# A nanobody against a methyltransferase domain-containing protein

A histidine projects from a helix of the target, a methyltransferase domain-containing protein, into a cradle of nanobody side chains. Leucines follow it along the helix, and a neighboring loop presents a phenylalanine among acidic residues.

Target sequence: MLVDTSSRSNAAELMDNFDLKGEILIDALNKIAKINQLLGGNQITIKGIKELIKNHKFNGPLKIADLGCGNGDMLRKVKAFALKQGLSVELTGIDANPFTIEQAKKQSAGDPDIRYKTIDIFEQTEQADEYDVILCTLTLHHFKDHEILLLLHRLHQQSHLGIVINDLHRSKIAYYLFKVICFLFQLNEMSRQDGLTSILRGFKRKDLELFSVKLGIKTYLIKWKWAFRYQWIIRTYEQR

Starting nanobody: EVQLVESGGGLVQAGGSLRLSCVASGITISKRVLAWYRQPPGNERDWVATIGQNLILYADSVKGRFTVSRDNAKNTLYLQMNSLEPEDTATYYCWDSRKKIWGQGTLVTVSS

Predicted complex (target, then binder):
């Protein structure tokens, strides 16, 4: 029988365990980064940044945070983009897993423009940092709908230009295609199960539109992108 | 060790009120996103309400009737349920978003 994609799955992922450690976590992080790169997923986020910053002048470095930063691959790609564009940037990676943050620091060592913080987004932040752009790549699907609403409400308040979301399309085709990819690339059982669960926790366009309505977000763009992604650009400034 | 213990459930007539408590240990609730869920008999767990740092969310079915709050001194989350209806009959659970853990639940039965 075909897998059910009518609503978002509530199934737990192994990587939802913030206490994960060791080679299993390192392997999962590296494979996720490689799959994202091979499918062109980083460009979805970068094009979203370009959309938010066009027609703006900056008197100082552009402040960008990556929520759920993993090993920092997205931020290193953003740095490379910024160098090509002649943009001054301050990049902050945020993740709740301290082992993950340690790996990100190692892989970004020596870059003074990239910083990392271990922050659990579900605990109070007394001094809320503000950013120009907040990135959320392959991160929202880890949360339940009500948690997403709380998170986006907070991120909307913390961003001056907007939020770029790049996440999974919940699709039967994507689910079965990912099974084929797991066979071809010999992904371990953890990565296979988490990848399938992630697709089932992904989004349809109507889910993202409903979140926008519930949060009163009026200025946004939702685009489907290959391979089985939604790009969701939320503007947090008033255009004149 | 993080533990969540619900209490305050019972039998109540339709139109009545009940206050549920969720006592937390191993965490400081003022820093956490916490939620109430309910599981009607024979059904899956349904989200009821969430309390975060700066925002409280309610499911449409309970908005205006239920109020979530917390007492930081007692490290306790509350769910005040008013104007109860038979459809509110369920086992009510407390949920911690960080640790992904549930309490044991407390049964609420609303008689017509």
């Amino acid at each position: 029988m075909l897998v059910d994609t009518s609503s978002r799955s509530n199934a737990a992922e192994l990587m939802d365990n913030f206490d994960l450690k060791g080679e299993i976590l390192i392997d999962a992080l590296n494979k996720i980064a490689k799959i994202n790169q091979l499918l062109g997923g980083n460009q979805i986020t970068i094009k979203g940044i370009k959309e938010l910053i066009k027609n703006h002048k900056f008197n100082g470095p552009l402040k960008i945070a990556d929520l759920g930063c993993g090993n920092g691959d997205m931020l290193r790609k953003v740095k490379a983009f910024a160098l090509k564009q002649g943009l001054s940037v301050e990049l902050t990676g945020i993740d709740a897993n301290p082992f993950t943050i340690e790996q990100a620091k190692k892989q970004s060592a020596g870059d003074p423009d990239i910083r990392y913080k271990t922050i659990d987004i579900f605990e109070q932040t007394e001094q809320a940092d503000e950013y120009d752009v907040i990135l959320c790549t392959l991160t929202l699907h880890h949360f339940k709908d009500h948690e997403i609403l709380l998170l986006l409400h907070r991120l909307h308040q913390q961003s001056h230009l907007g939020i770029v979301i790049n996440d999974l399309h919940r699709s039967k085709i994507a689910y079965y295609l990912f099974k084929v990819i797991c066979f071809l690339f010999q992904l371990n059982e953890m990565s296979r199960q988490d990848g399938l669960t992630s697709i089932l926790r992904g989004f349809k366009r109507k889910d993202l539109e409903l979140f926008s309505v519930k949060l009163g977000i009026k200025t946004y763009l939702i685009k489907w992108k290959w391979a089985f992604r939604y790009q969701w650009i939320i503007r947090t400034y008033e255009q004149r | 060790e993080v533990q969540l213990v619900e209490s305050g459930g019972g039998l109540v007539q339709a139109g009545g009120s009940l206050r549920l408590s969720c006592v937390a240990s191993g965490i400081t609730i003022s820093k956490r996103v916490l939620a109430w869920y309910r599981q009607p008999p024979g059904n899956e767990r349904d989200w009821v309400a969430t309390i975060g740092q700066n925002l409280i969310l309610y499911a449409d079915s309970v908005k205006g009737r239920f109020t979530v709050s917390r007492d930081n001194a007692k490290n306790t989350l509350y769910l005040q349920m008013n104007s109860l209806e038979p459809e509110d009959t369920a086992t009510y659970y407390c949920w911690d978003s960080r640790k992904k853990i549930w309490g044991q639940g407390t049964l609420v039965t609303v008689s017509s």

Structures and outcomes here come from computation rather than measurement. Numbering is sequential along each chain, not by antibody convention.

Initially, binder Tyr37, Trp47, Thr50 and Leu57 surround that histidine, target His146. Among the nanobody's binding loops, CDR1 makes backbone hydrogen bonds with target Phe122 through Gln124, CDR2 lies against the helix, and CDR3 reaches acidic side chains. Each mutant is compared with the reference, the best design so far.

## Between the target's loop and helix

The first mutant changes binder Gln53 to Phe, in CDR2, and predicted affinity increases. Glutamine rests against target Gln124 and hydrogen-bonds to the Thr125 backbone. Phenylalanine gives up that bond but touches target Phe122, Gln124, Leu150 and Arg154, probably burying nonpolar surface between loop and helix. Although binder Trp95 loses its hydrogen bond to target Glu147, this becomes the reference.

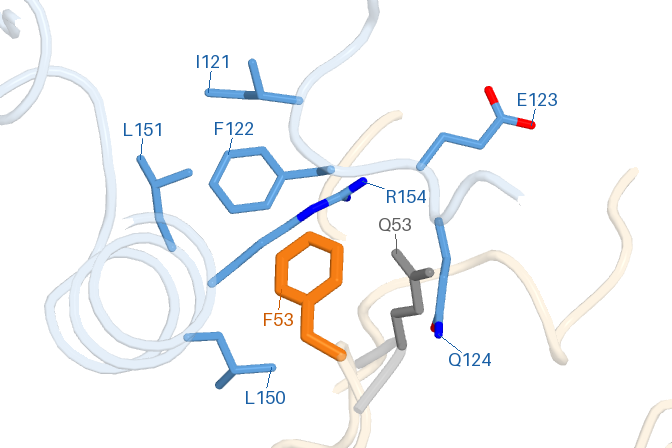
Binder Gln53 to Phe near target Phe122, Gln124, Leu150 and Arg154, with the old side chain gray, the new one orange and target residues blue. Dashes in these pictures mark polar contacts in a single prediction; the discussion ignores those that don't recur across predictions.

Combining binder Gly52 to Ala with Phe53 to Glu is expected to hurt greatly. No reliable pose emerges, so the new contacts are unknown. Alanine might crowd target Leu150, which glycine only grazes, or glutamate might suit the ring's nonpolar surroundings poorly.

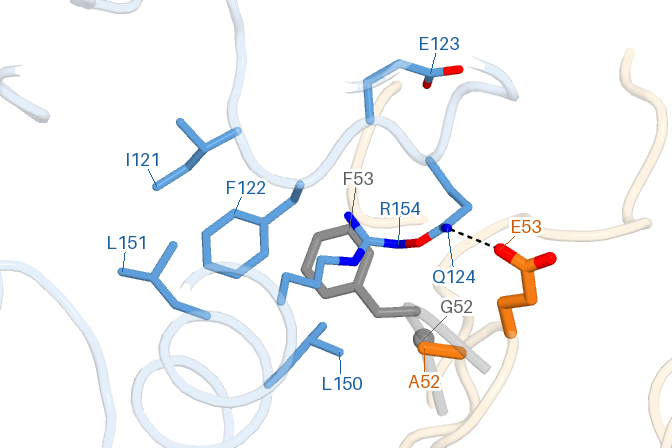
Binder Gly52 to Ala and Phe53 to Glu, with target Phe122, Gln124 and Leu150.

In CDR1, binder Lys31 to Arg leaves predicted affinity about level. Arginine keeps the backbone hydrogen bond to target Gln124 and adds packing and a salt bridge with Glu123. Competition from water may offset that pairing, and Lys31 stays.

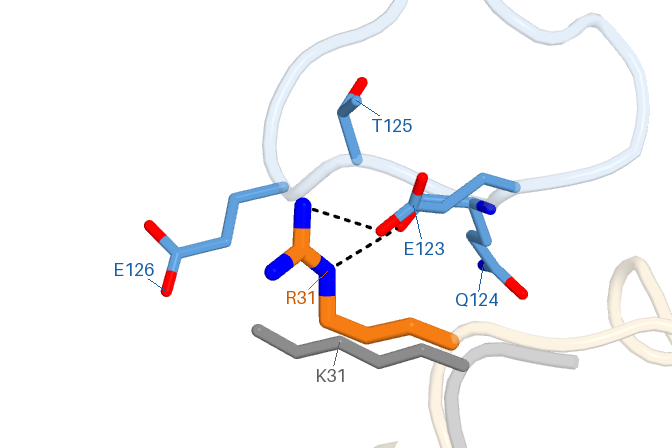
Binder Lys31 to Arg beside target Glu123 and Gln124.

Binder Leu55 to Ile, in CDR2, is expected to help and is carried forward. In the reference, leucine touches target His153, whereas isoleucine also reaches Leu150. Branching nearer the backbone may fit the helix better, though leucine reaches Leu150 in the starting design too.

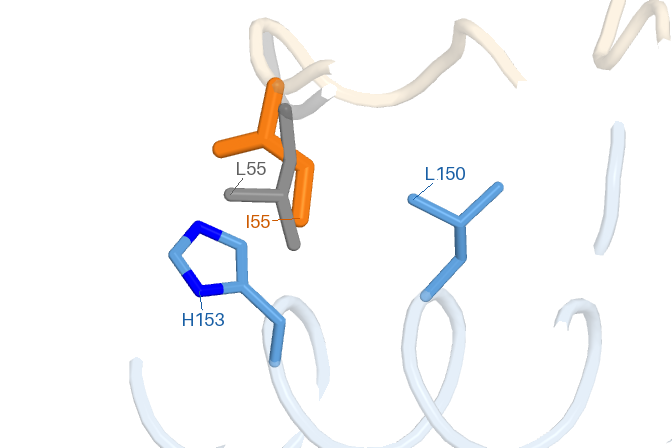
Binder Leu55 to Ile beside target Leu150 and His153.

With binder Thr50 to Phe and Phe53 to Ile together, predicted affinity decreases sharply. The mutant cannot be placed confidently on the target. It removes both the hydroxyl that bonds to target His146 and the ring lying between Phe122 and Leu150, so either substitution could be responsible.

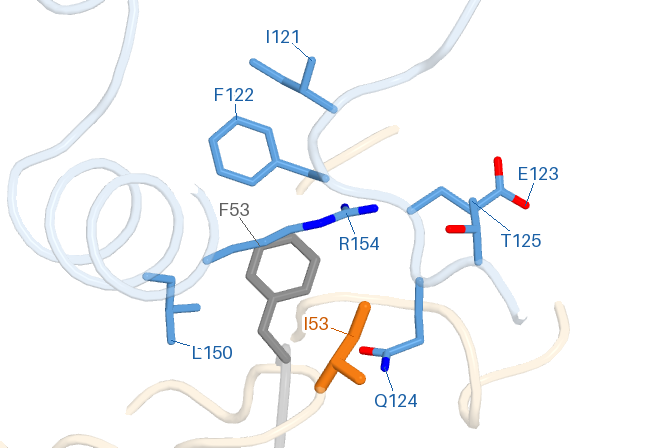
Binder Phe53 to Ile, laid onto the earlier design's pose, near target Phe122, Gln124 and Leu150.

## The acidic residues and their neighbors

Pairing binder Val33 to Pro in CDR1 with Lys100 to Arg in CDR3 increases predicted affinity, and both enter the reference. Proline keeps valine's contacts with target Phe122 and Leu150. Lysine only brushes target Asp16 and Glu147, while arginine forms a salt bridge with Glu147, despite approaching the like-charged Arg201.

Binder Ser97 and Arg98 also gain contact with target Phe122, and binder Trp95 trades packing against target His146 and Glu147 for a hydrogen bond to Glu147. The salt bridge plausibly contributes, but neither substitution is tested alone.

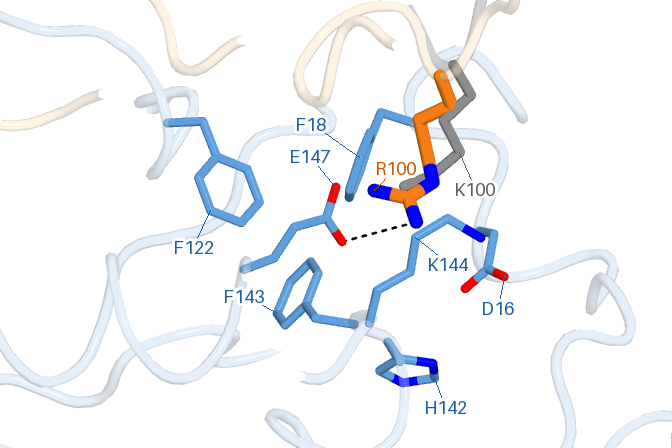
Binder Lys100 to Arg near target Asp16, Phe122 and Glu147.

Changing binder Arg98 to Lys, in CDR3, is expected to hurt substantially. Arginine lies against target Phe122 and forms salt bridges with Asp120 and Glu123. Lysine still touches both acids but bridges only to Glu123 and leaves Phe122. Binder Phe53 also loses target Leu150 and Arg154, so the cost may reflect a wider shift in the interface.

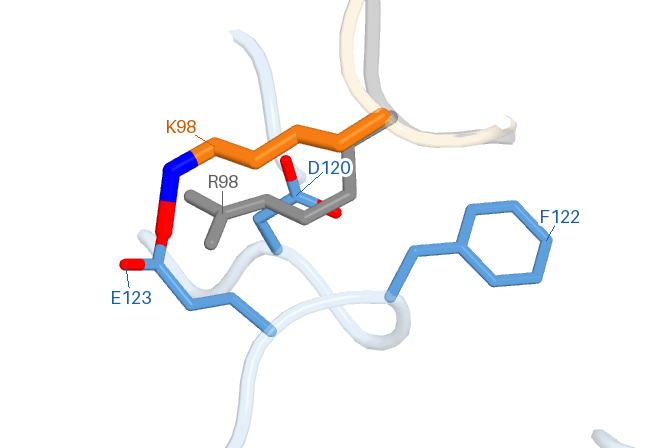
Binder Arg98 to Lys beside target Asp120, Phe122 and Glu123.

When binder Phe53 to Tyr accompanies Ile55 to Leu, predicted affinity decreases steeply. Leucine preserves the contacts with target Leu150 and His153, but tyrosine keeps only Gln124 among the ring's partners. Its hydroxyl may be hard to accommodate between loop and helix, although this pair does not isolate that effect.

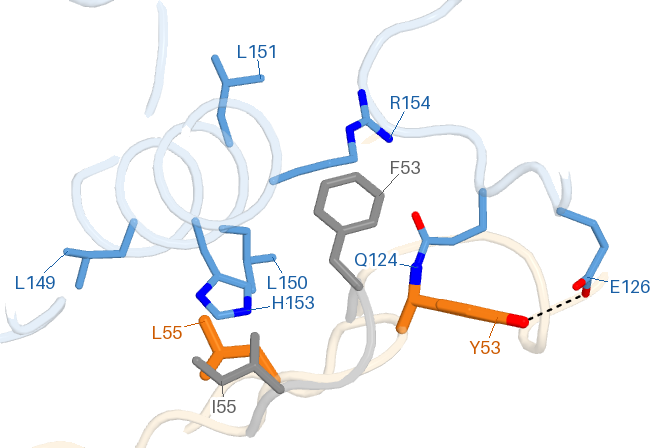
Binder Phe53 to Tyr and Ile55 to Leu near target Gln124, Leu150 and His153.

Binder Asn54 to Gly in CDR2, together with Arg98 to Lys, is expected to help, and the pair is kept. Asparagine skims target Gln124, while glycine has no lasting contact. Lysine again loses target Phe122 and the Asp120 salt bridge, keeping the bridge to Glu123.

Because the lysine substitution alone is unfavorable, Gly54 makes the difference in this setting. Its direct contacts do not explain why. Glycine may permit a backbone shape that keeps neighboring Phe53 seated, since the ring retains its packing here.

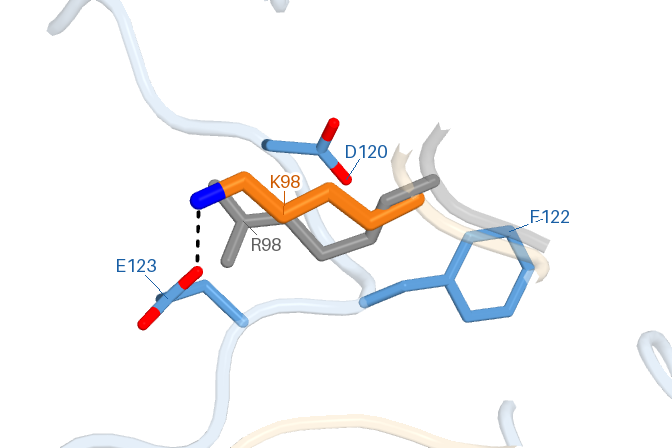
Binder Arg98 to Lys with target Asp120, Phe122 and Glu123.

## The nonpolar patch and its rim

Reverting binder Phe53 to Gln and Lys98 to Arg greatly decreases predicted affinity. Arginine bridges to target Asp120 in place of Glu123. Glutamine touches only target Gln124, abandoning Phe122, Leu150 and Arg154, and binder Ile55 also loses target Leu150. Lost nonpolar packing is a likely cause.

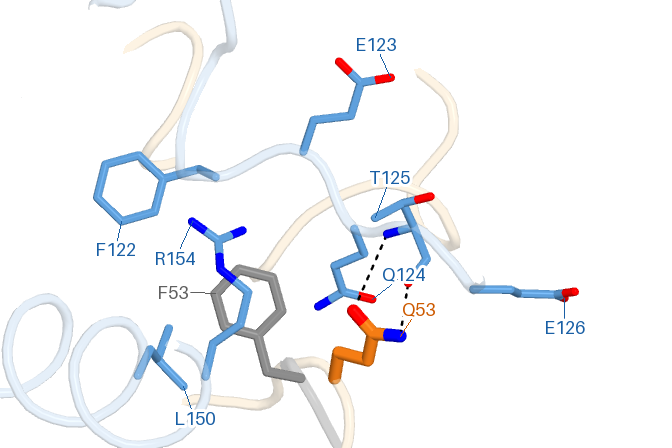
Binder Phe53 to Gln near target Phe122, Gln124 and Leu150.

On its own, binder Phe53 to Gln is expected to hurt severely. Again only the contact with target Gln124 survives at this position, and binder Ile55 parts from target Leu150. Replacing the ring is therefore enough for a large predicted loss, without any change at binder position 98.

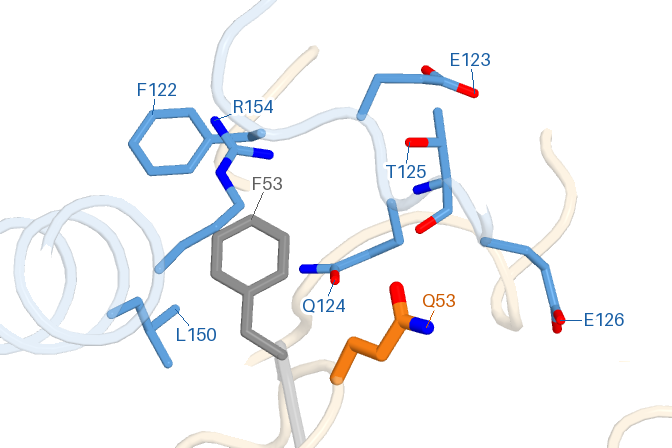
Binder Phe53 to Gln with target Phe122, Gln124, Leu150 and Arg154.

Binder Ile29 to Val makes little difference to predicted affinity and is not retained. Neither side chain at this CDR1 position consistently touches the target, so shortening it presumably costs no interface packing.

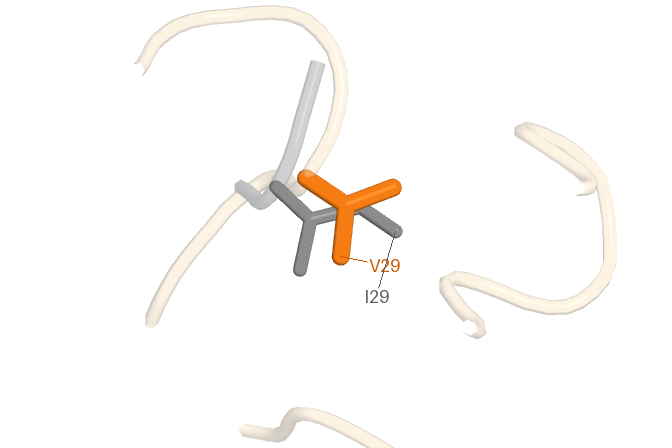
Binder Ile29 to Val, with no target residue close enough to draw.

For binder Ser30 to Asn in CDR1 plus Phe53 to Ser, the decrease in predicted affinity is large. Position 30 loses a faint contact with target Gln124, and Ser53 merely grazes target His153. Binder Lys31 loses its backbone bond to target Gln124, while binder Pro33 and Ile55 leave target Leu150. Serine is probably too small and polar to replace the ring, though Asn30 may contribute.

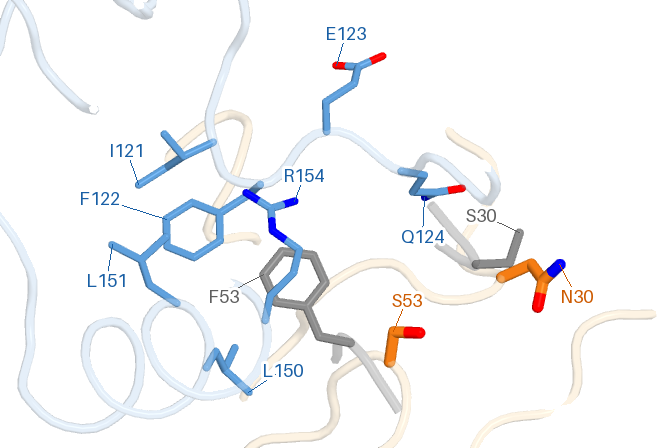
Binder Ser30 to Asn and Phe53 to Ser near target Phe122, Gln124 and Leu150.

Binder Lys31 to Arg, tried on the current reference, leaves predicted affinity essentially unchanged. Both residues make just the backbone hydrogen bond to target Gln124, which needs neither side chain. Lysine remains.

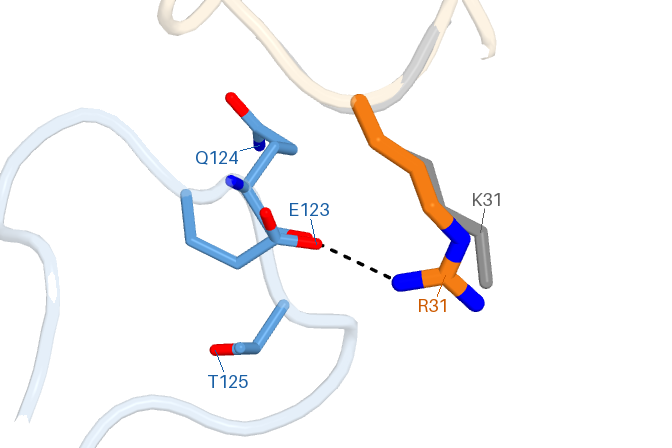
Binder Lys31 to Arg beside target Glu123, Gln124 and Thr125.

In CDR3, binder Lys99 to Ala is expected to be about neutral and is not adopted. Lysine pairs with target Asp19 in the starting design but has no stable partner in the reference. Alanine has none either, so little appears to be lost.

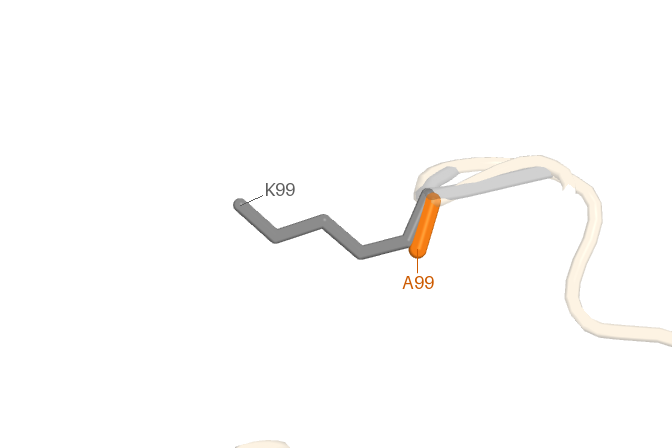
Binder Lys99 to Ala, with no target residue near enough to show.

With binder Phe53 to Glu alone, predicted affinity decreases markedly. The ring's packing gives way to glancing contacts with target Gln124 and His153. Binder Lys31 loses its backbone bond, and binder Pro33 and Ile55 lose target Leu150. A carboxylate is costly to bury, which may unsettle the whole patch.

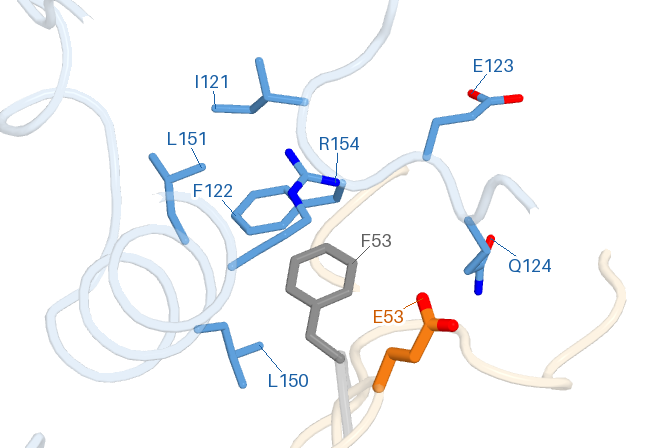
Binder Phe53 to Glu near target Phe122, Gln124, Leu150 and Arg154.

## The whole interface

The best design carries Val33 to Pro, Gln53 to Phe, Asn54 to Gly, Leu55 to Ile, Arg98 to Lys and Lys100 to Arg. Its predicted affinity is far above that of the start, and its interface is modelled with confidence.

Final sequence: EVQLVESGGGLVQAGGSLRLSCVASGITISKRPLAWYRQPPGNERDWVATIGFGIILYADSVKGRFTVSRDNAKNTLYLQMNSLEPEDTATYYCWDSKKRIWGQGTLVTVSS

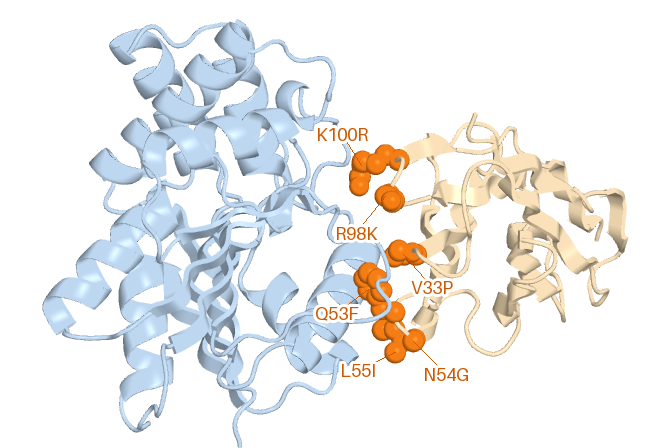
The whole final complex, with the target pale blue, the binder pale orange and side chains that differ from the start as orange spheres.

The predictions favor nonpolar coverage of target Phe122 and Leu150, above all by phenylalanine at binder position 53, flanked by Pro33 and Ile55. Glycine is favored at position 54, at least alongside Lys98.

Around target His146, the favored design keeps the binder's aromatic Tyr37 and Trp47 and the small, hydrogen-bonding Thr50, with Leu57 against the target's leucines. None of these is varied alone. In CDR3, positive side chains at 98 and 100 meet target Glu123 and Glu147, while binder Trp95 and Ser97 hydrogen-bond to the latter.

The substitutions tried at binder positions 29, 31 and 99 offer little predicted gain. The main thing to avoid is a small, polar or charged residue at position 53: every mutant that replaces its phenylalanine is predicted to bind much more weakly.